The target is an acetyltransferase of the isoleucine patch superfamily, from Micrococcales.

Target sequence: MELDDLLAALNAGETIPAGSSLHKAMHNASQAALRITGDLNSGYHDPAQVRELLSRLIGKPVDETVALFPPFSADFGRNITLEKRVFINSGCRFQDQGGISIGDGCLIGHNAVLATLNHDLAPGRS

Starting nanobody (VHH), numbered sequentially along the chain: QVQLQESGGGLVQAGGSLRLSCAASGSISSDAIMGWYRQAPGKQREFVAISINGDTLPAGSVKGRFTISRDNAKNTVYLQMNSLEPEDTAVYYCNVNNDFVDYWGQGTQVTVSA

Modelled complex:
Amino acid sequence: MELDDLLAALNAGETIPAGSSLHKAMHNASQAALRITGDLNSGYHDPAQVRELLSRLIGKPVDETVALFPPFSADFGRNITLEKRVFINSGCRFQDQGGISIGDGCLIGHNAVLATLNHDLAPGRS
Amino acid sequence: QVQLQESGGGLVQAGGSLRLSCAASGSISSDAIMGWYRQAPGKQREFVAISINGDTLPAGSVKGRFTISRDNAKNTVYLQMNSLEPEDTAVYYCNVNNDFVDYWGQGTQVTVSA
Repeated sequence: MELDDLLAALNAGETIPAGSSLHKAMHNASQAALRITGDLNSGYHDPAQVRELLSRLIGKPVDETVALFPPFSADFGRNITLEKRVFINSGCRFQDQGGISIGDGCLIGHNAVLATLNHDLAPGRS
Repeated sequence: QVQLQESGGGLVQAGGSLRLSCAASGSISSDAIMGWYRQAPGKQREFVAISINGDTLPAGSVKGRFTISRDNAKNTVYLQMNSLEPEDTAVYYCNVNNDFVDYWGQGTQVTVSA
């Protein structure tokens, strides 16, 4: 599956060549992330609804003890892992192409920016 | 393309049970996200339960009463609805997200009488 190949390349720190099938897969994943976070950031969602949208964003189950206050954005989404009892306050932005793992009991304050991809590899193509 | 067909809706008395089925045609990956949503008259569509990566995530309002399950060999997702209440009356929609594309069924009516 192209997503699995893309994640393997990103986690290995490989450059994703412009015009490649992996670059197209990364673009498609970024567009999906924009659609999901658009929904998350519009109107009110109760905690279970937030977790459902977050689960769709990261492609993994989100434990019932996890909470997040919108707005939230992610550049990719599918390379985020959330453990138990995680709280993410409003205004956070994750650039997760290189992987972001948030451990048990971690509390993330307002407006945090977490980034695991070098912008020199990303600017102007995505 | 994926086509979805819901079945199993109908009229039931409060406290009763129904089992919804959603059969997907076409090519569906094993890591596709499948789920159920519902829309009551005059309300926005809301999530009921999803099946993702071998796990399930129910909405708070149905937790403990509704159970989602999935048969990958049949490309089918089920919703077992127990202890139904009049507030559960809605059109129930099947959703599949496959390769980042959402597919929706036509919906099946569930009506719970007092």

All structures and changes in binding described here are computed predictions, not measurements.

Round 1 makes the substitution P58Y in the binder's CDR2, and predicted binding afterward is stronger. Proline only grazes target A48, and tyrosine does no more, so the contacts do not explain the gain. P58Y is carried forward in the working design, the best design so far, on which each new round is built and judged.

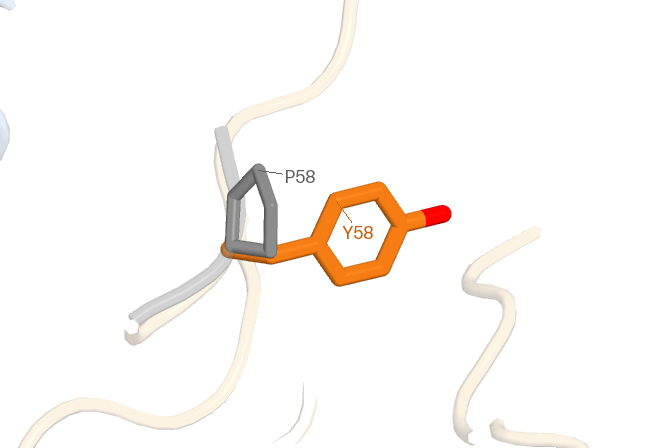
P58Y, with the old side chain in gray and the new one in orange; target residues, blue in the close-ups, are too distant to appear here. Dashes in these pictures mark polar contacts in a single prediction; the discussion ignores those that don't recur across predictions.

Round 2 tries I52V in CDR2, and with it the binder is predicted to bind worse. Isoleucine lies against target S55, on a helix, and G59, K60 and P61 in the loop that follows. Valine, one carbon smaller, keeps only K60, which suggests that the extra reach is useful here. The working design keeps I52.

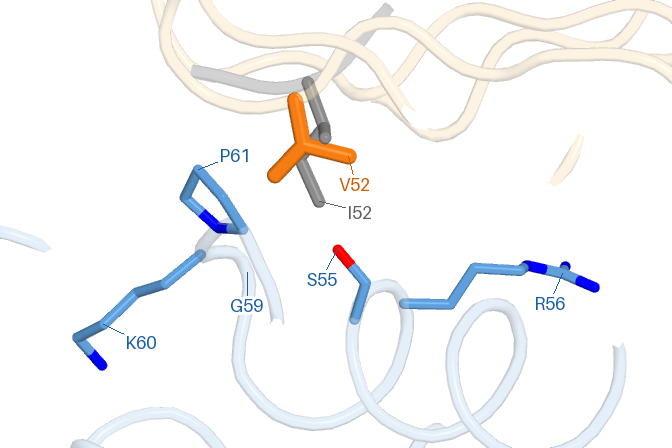
I52V beside target S55, R56, G59, K60 and P61.

With D102Q in CDR3, in round 3, affinity for the target is expected to fall sharply. Aspartate forms a salt bridge with target R56, whereas the glutamine variant cannot be placed on the target with confidence. Glutamine can form hydrogen bonds but has no negative charge, so the loss of the charge pair is the likely cause. D102 stays.

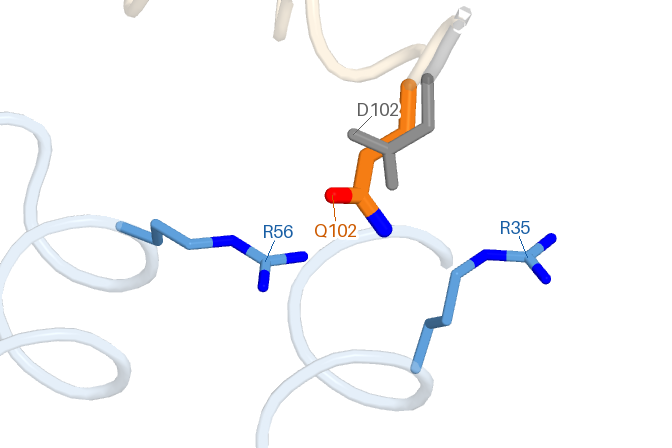
D102Q with target R35 and R56.

In round 4, modelled binding after D55K in CDR2 is stronger. Both side chains rest against target P61, and elsewhere binder F100 loses a contact with target N28. A positive charge may suit the acidic D63 and E64 just along the target loop better than a negative one, though no new salt bridge appears in this round. D55K joins the working design.

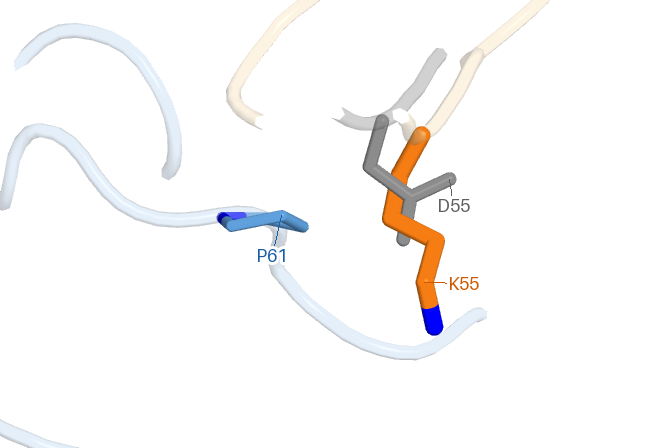
D55K next to target P61.

Round 5 returns to I52V, now alongside binder K55, and the binder is again predicted to bind worse. Valine holds target K60 and P61 this time, but gives up the contacts that isoleucine makes with S55 and G59. The shorter side chain seems to cover this patch less fully, and I52 remains.

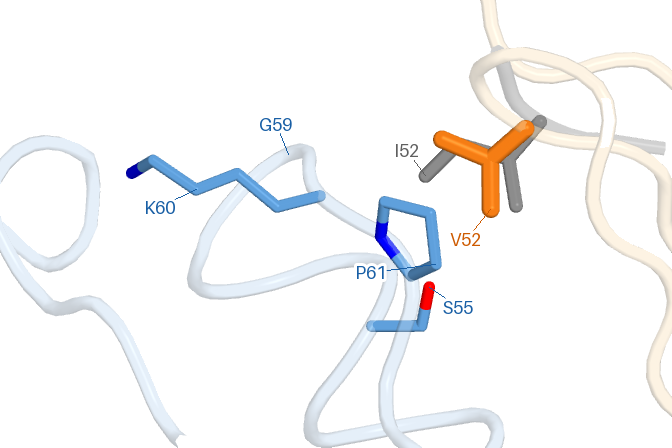
I52V with target S55, G59, K60 and P61.

With I33L in CDR1, in round 6, predicted affinity stays about where it is. Leucine leans on target R56 as isoleucine does, while binder I52 loses touch with target S55. Either isomer appears able to give the long arginine side chain a nonpolar surface to lie against. The working design keeps I33.

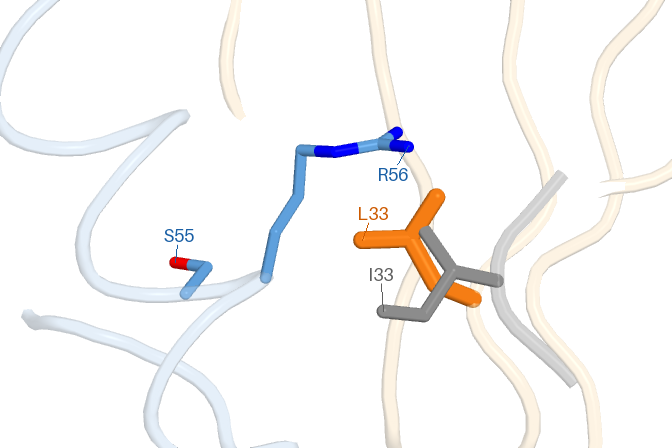
I33L near target S55 and R56.

Round 7 makes L57R in CDR2, after which computed binding is much weaker. Leucine sits against target R51; arginine instead forms a hydrogen bond to the backbone of target V62. Binder I50 gains a contact with target R56, and binder F47 loses one with target A48. The new hydrogen bond probably cannot make up for the lost packing and for bringing a positive charge near R51. L57 is retained.

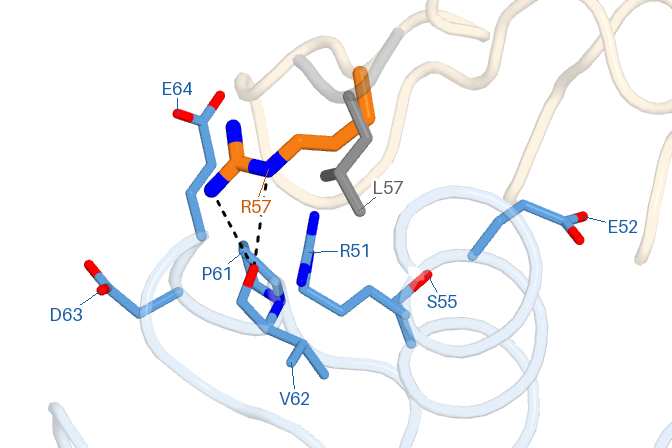
L57R among target R51, E52, S55 and the stretch from P61 to E64.

If F100L is made in CDR3, as in round 8, the binder is predicted to bind better. Phenylalanine contacts target L3, A29, A32 and R78, and leucine keeps all of these but A32. Binder N97 also gains a hydrogen bond to target R78. The smaller, more flexible side chain may let CDR3 settle more comfortably while still covering this largely nonpolar patch. F100L enters the working design.

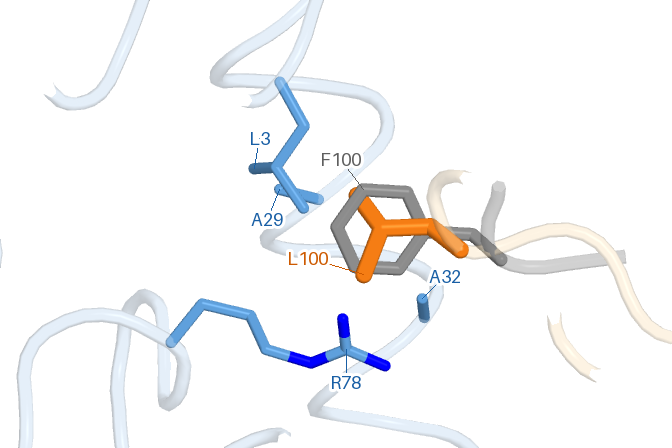
F100L with target L3, A29, A32 and R78.

Round 9 combines D31S, I50W, L57V and D102L, and affinity is expected to drop steeply. In the working design, binder D31 lies near the like-charged target D4, I50 meets target E52, L57 meets target R51, and D102 pairs with target R56. The variant has no reliable bound arrangement, so its contacts are unknown. Removing the charge of D102 could be enough, judging by round 3, but the effects cannot be separated. None of the substitutions is kept.

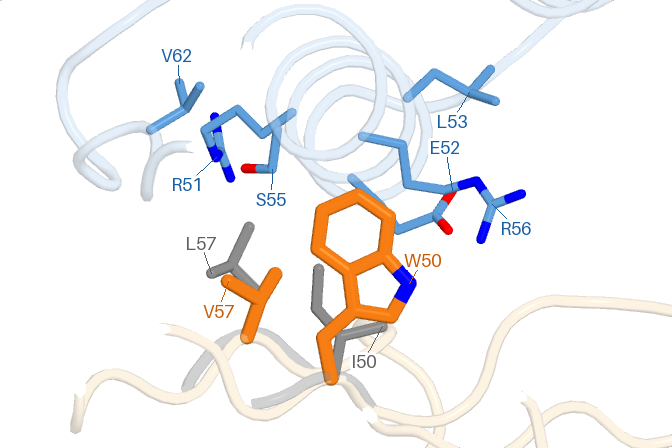
I50W and L57V laid onto the earlier design's pose, with target R51, E52, L53, S55, R56 and V62.

In round 10, predicted binding after I50R, N53Y, L100F and D102N is much weaker. Beforehand, binder I50 touches target E52, N53 touches target P61, L100 covers target L3, A29 and R78, and D102 bridges to target R56. Afterward, no trustworthy placement emerges. The set undoes the favorable F100L and again neutralizes position 102, so it has several plausible costs, none of them isolated. The working design is unchanged.

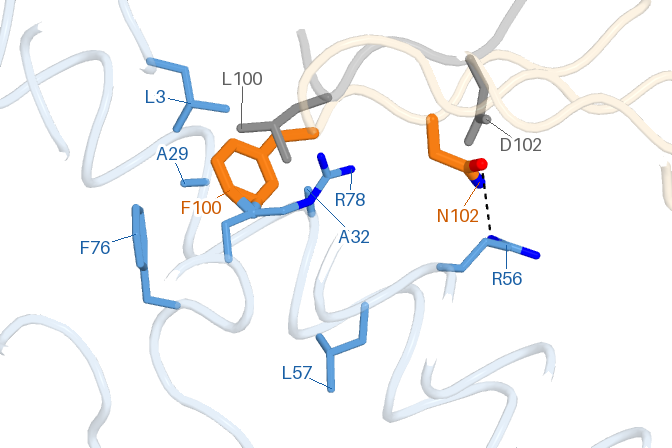
L100F and D102N, with target residues including L3, A29, A32, R56 and R78.

Round 11 tries A59G in CDR2, and the binder is predicted to bind about equally well. Alanine and glycine both make only glancing contact with target A48, so the methyl group seems to add little to the interface. A59 stays.

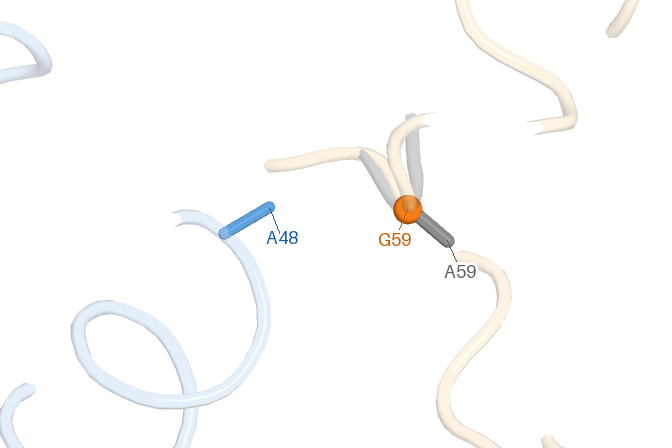
A59G near target A48.

With I52L, in round 12, computed affinity decreases. Leucine reaches the same target residues as isoleucine, namely S55, G59, K60 and P61, so no missing contact accounts for the result. The two are equal in size but branch at different carbons, and isoleucine's shape may fit this surface or the binder's own backbone better. The working design holds on to I52.

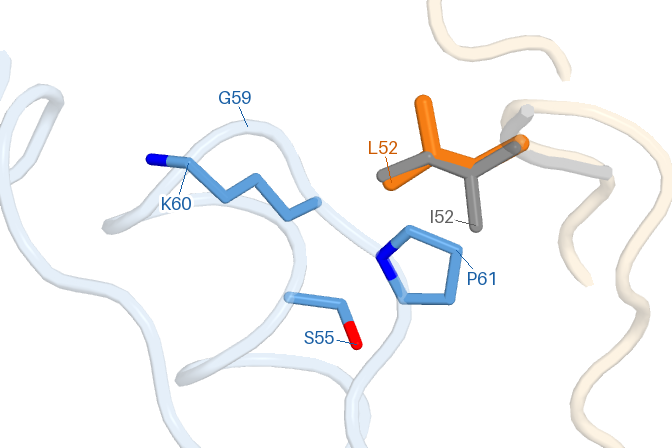
I52L against target S55, G59, K60 and P61.

Round 13 makes Y58F, after which modelled binding is about the same. Either ring just brushes target A48, and a new hydrogen bond from binder D99 to the backbone of target L3 brings no clear benefit. The tyrosine hydroxyl looks dispensable, so the gain in round 1 may come from adding an aromatic ring or from removing proline. Y58 is kept.

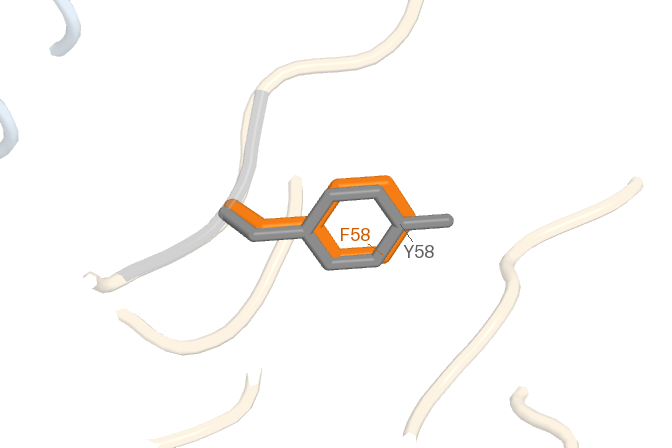
Y58F, with no target residue near enough to be drawn.

If D102P is made, as in round 14, the binder is expected to bind worse. The salt bridge to target R56 disappears, proline finds no lasting contact of its own, and binder N97 loses its hydrogen bond to target R78. The penalty is smaller than with glutamine, but it again points to the value of the negative charge. D102 remains.

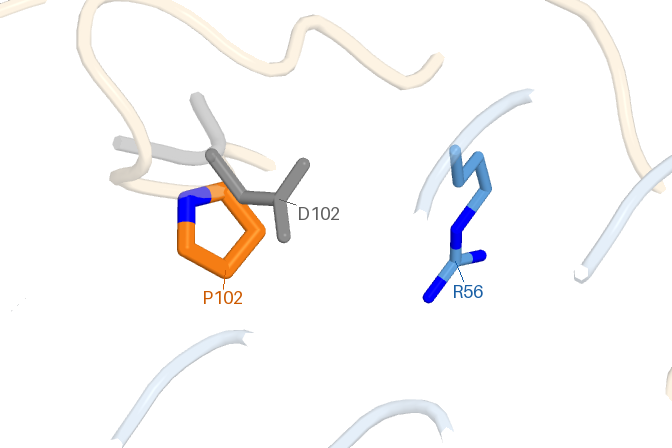
D102P beside target R56.

With L57F, in round 15, predicted affinity falls a long way. Phenylalanine keeps leucine's contact with target R51 and adds S55, P61 and V62, while binder K55 gains a salt bridge to target D63. However, two framework contacts go: binder Y37 no longer packs against target E52, and binder K63 loses its salt bridge to target E64. As with arginine at this position, a larger side chain appears to gain local contacts by disturbing the fit elsewhere. L57 stays in the working design.

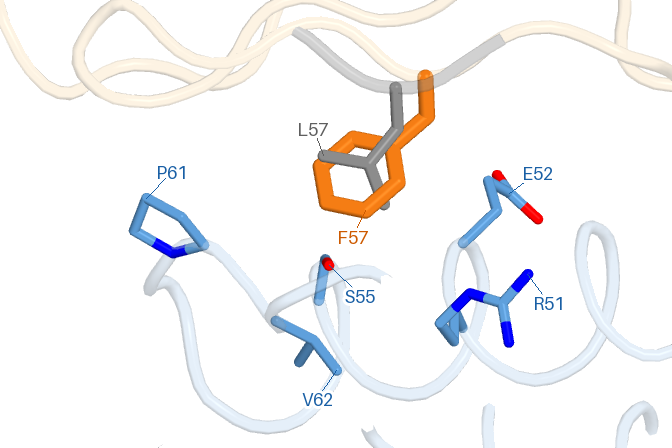
L57F among target R51, E52, S55, P61 and V62.

Round 16 brings I28V, I52V, N53R and N97L together, and predicted binding afterward is stronger. Binder position 28, in CDR1, has no persistent target contact with either residue. V52 keeps target K60 and P61 but loses S55 and G59, and R53 lies against target P61 as asparagine does. In CDR3, L97 trades the hydrogen bond to target R78 for packing against target R56, and L100 picks up target A32.

Since I52V alone is unfavorable in two earlier rounds, the other substitutions probably offset its cost. Added packing around target R56 and added positive charge near the target's acidic loop residues are both plausible, but no single substitution can be credited. All four pass into the working design.

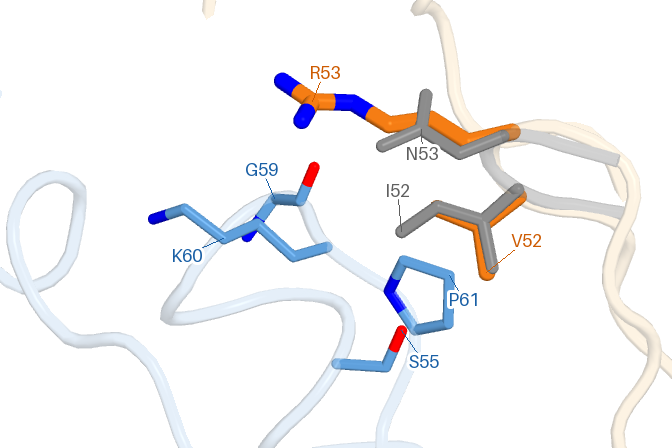
I52V and N53R with target S55, G59, K60 and P61.

If I33L, V52T, D99R and L100I are made together, as in round 17, the binder is predicted to bind far worse. Binder L33 keeps target R56 and adds P61, while T52 retains valine's contacts with target K60 and P61. Where D99 hardly reaches target M1, R99 forms a salt bridge with target D4 and a backbone hydrogen bond with target R78. I100 keeps target A32 and gains N28 but leaves L3, A29 and R78, and binder R53 comes away from target P61. The shift at position 100 may outweigh the new polar contacts, though the combination leaves the cause open. The whole set is dropped.

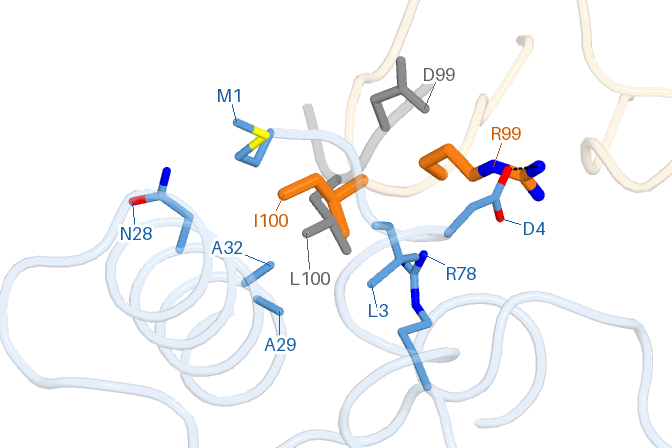
L100I and D99R with target M1, L3, D4, N28, A29, A32 and R78.

The best design overall is the working design from round 16, which carries I28V, I52V, N53R, D55K, P58Y, N97L and F100L. It is predicted to bind far better than the starting nanobody, and its interface is modelled with confidence.

Final sequence: QVQLQESGGGLVQAGGSLRLSCAASGSVSSDAIMGWYRQAPGKQREFVAISVRGKTLYAGSVKGRFTISRDNAKNTVYLQMNSLEPEDTAVYYCNVLNDLVDYWGQGTQVTVSA

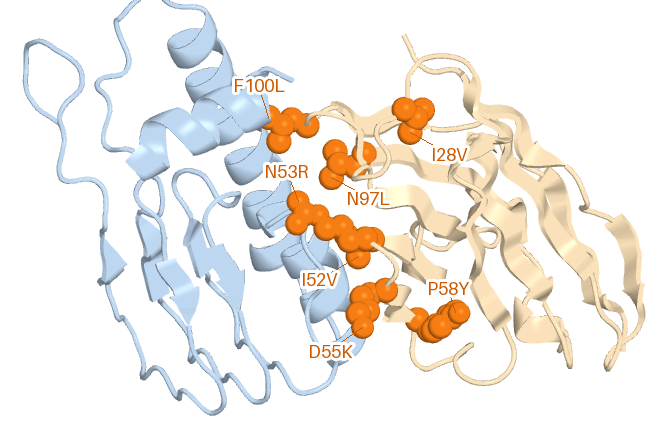
The whole final complex, with the target in pale blue, the binder in pale orange and the side chains that differ from the start as orange spheres.

The predictions favor a binder that surrounds target R56. Binder D102 supplies the opposite charge, Y37 and N95 supply hydrogen bonds, and aliphatic side chains at 33 and 97 lie against it. The framework also carries part of the interface, with Y37 bonding to target E52, F47 covering target A48, Q49 and E52, and K63 pairing with target E64, although none of these binder residues is varied. Binder I50 adds packing at target E52.

Medium-sized nonpolar side chains are favored on either side: leucine at 57 against target R51, and leucine at 100 against target L3, A29, A32 and R78. Near the target loop around P61, lysine is preferred to aspartate at binder position 55, and arginine at 53 is compatible with a gain. Isoleucine beats valine and leucine at 52 in single substitutions, even though the best design carries valine. At 58, tyrosine is preferred to proline and phenylalanine does about as well, despite little contact with the target.

The predictions argue against removing the negative charge at 102, placing arginine or phenylalanine at 57, and accepting new contacts at the expense of the existing packing.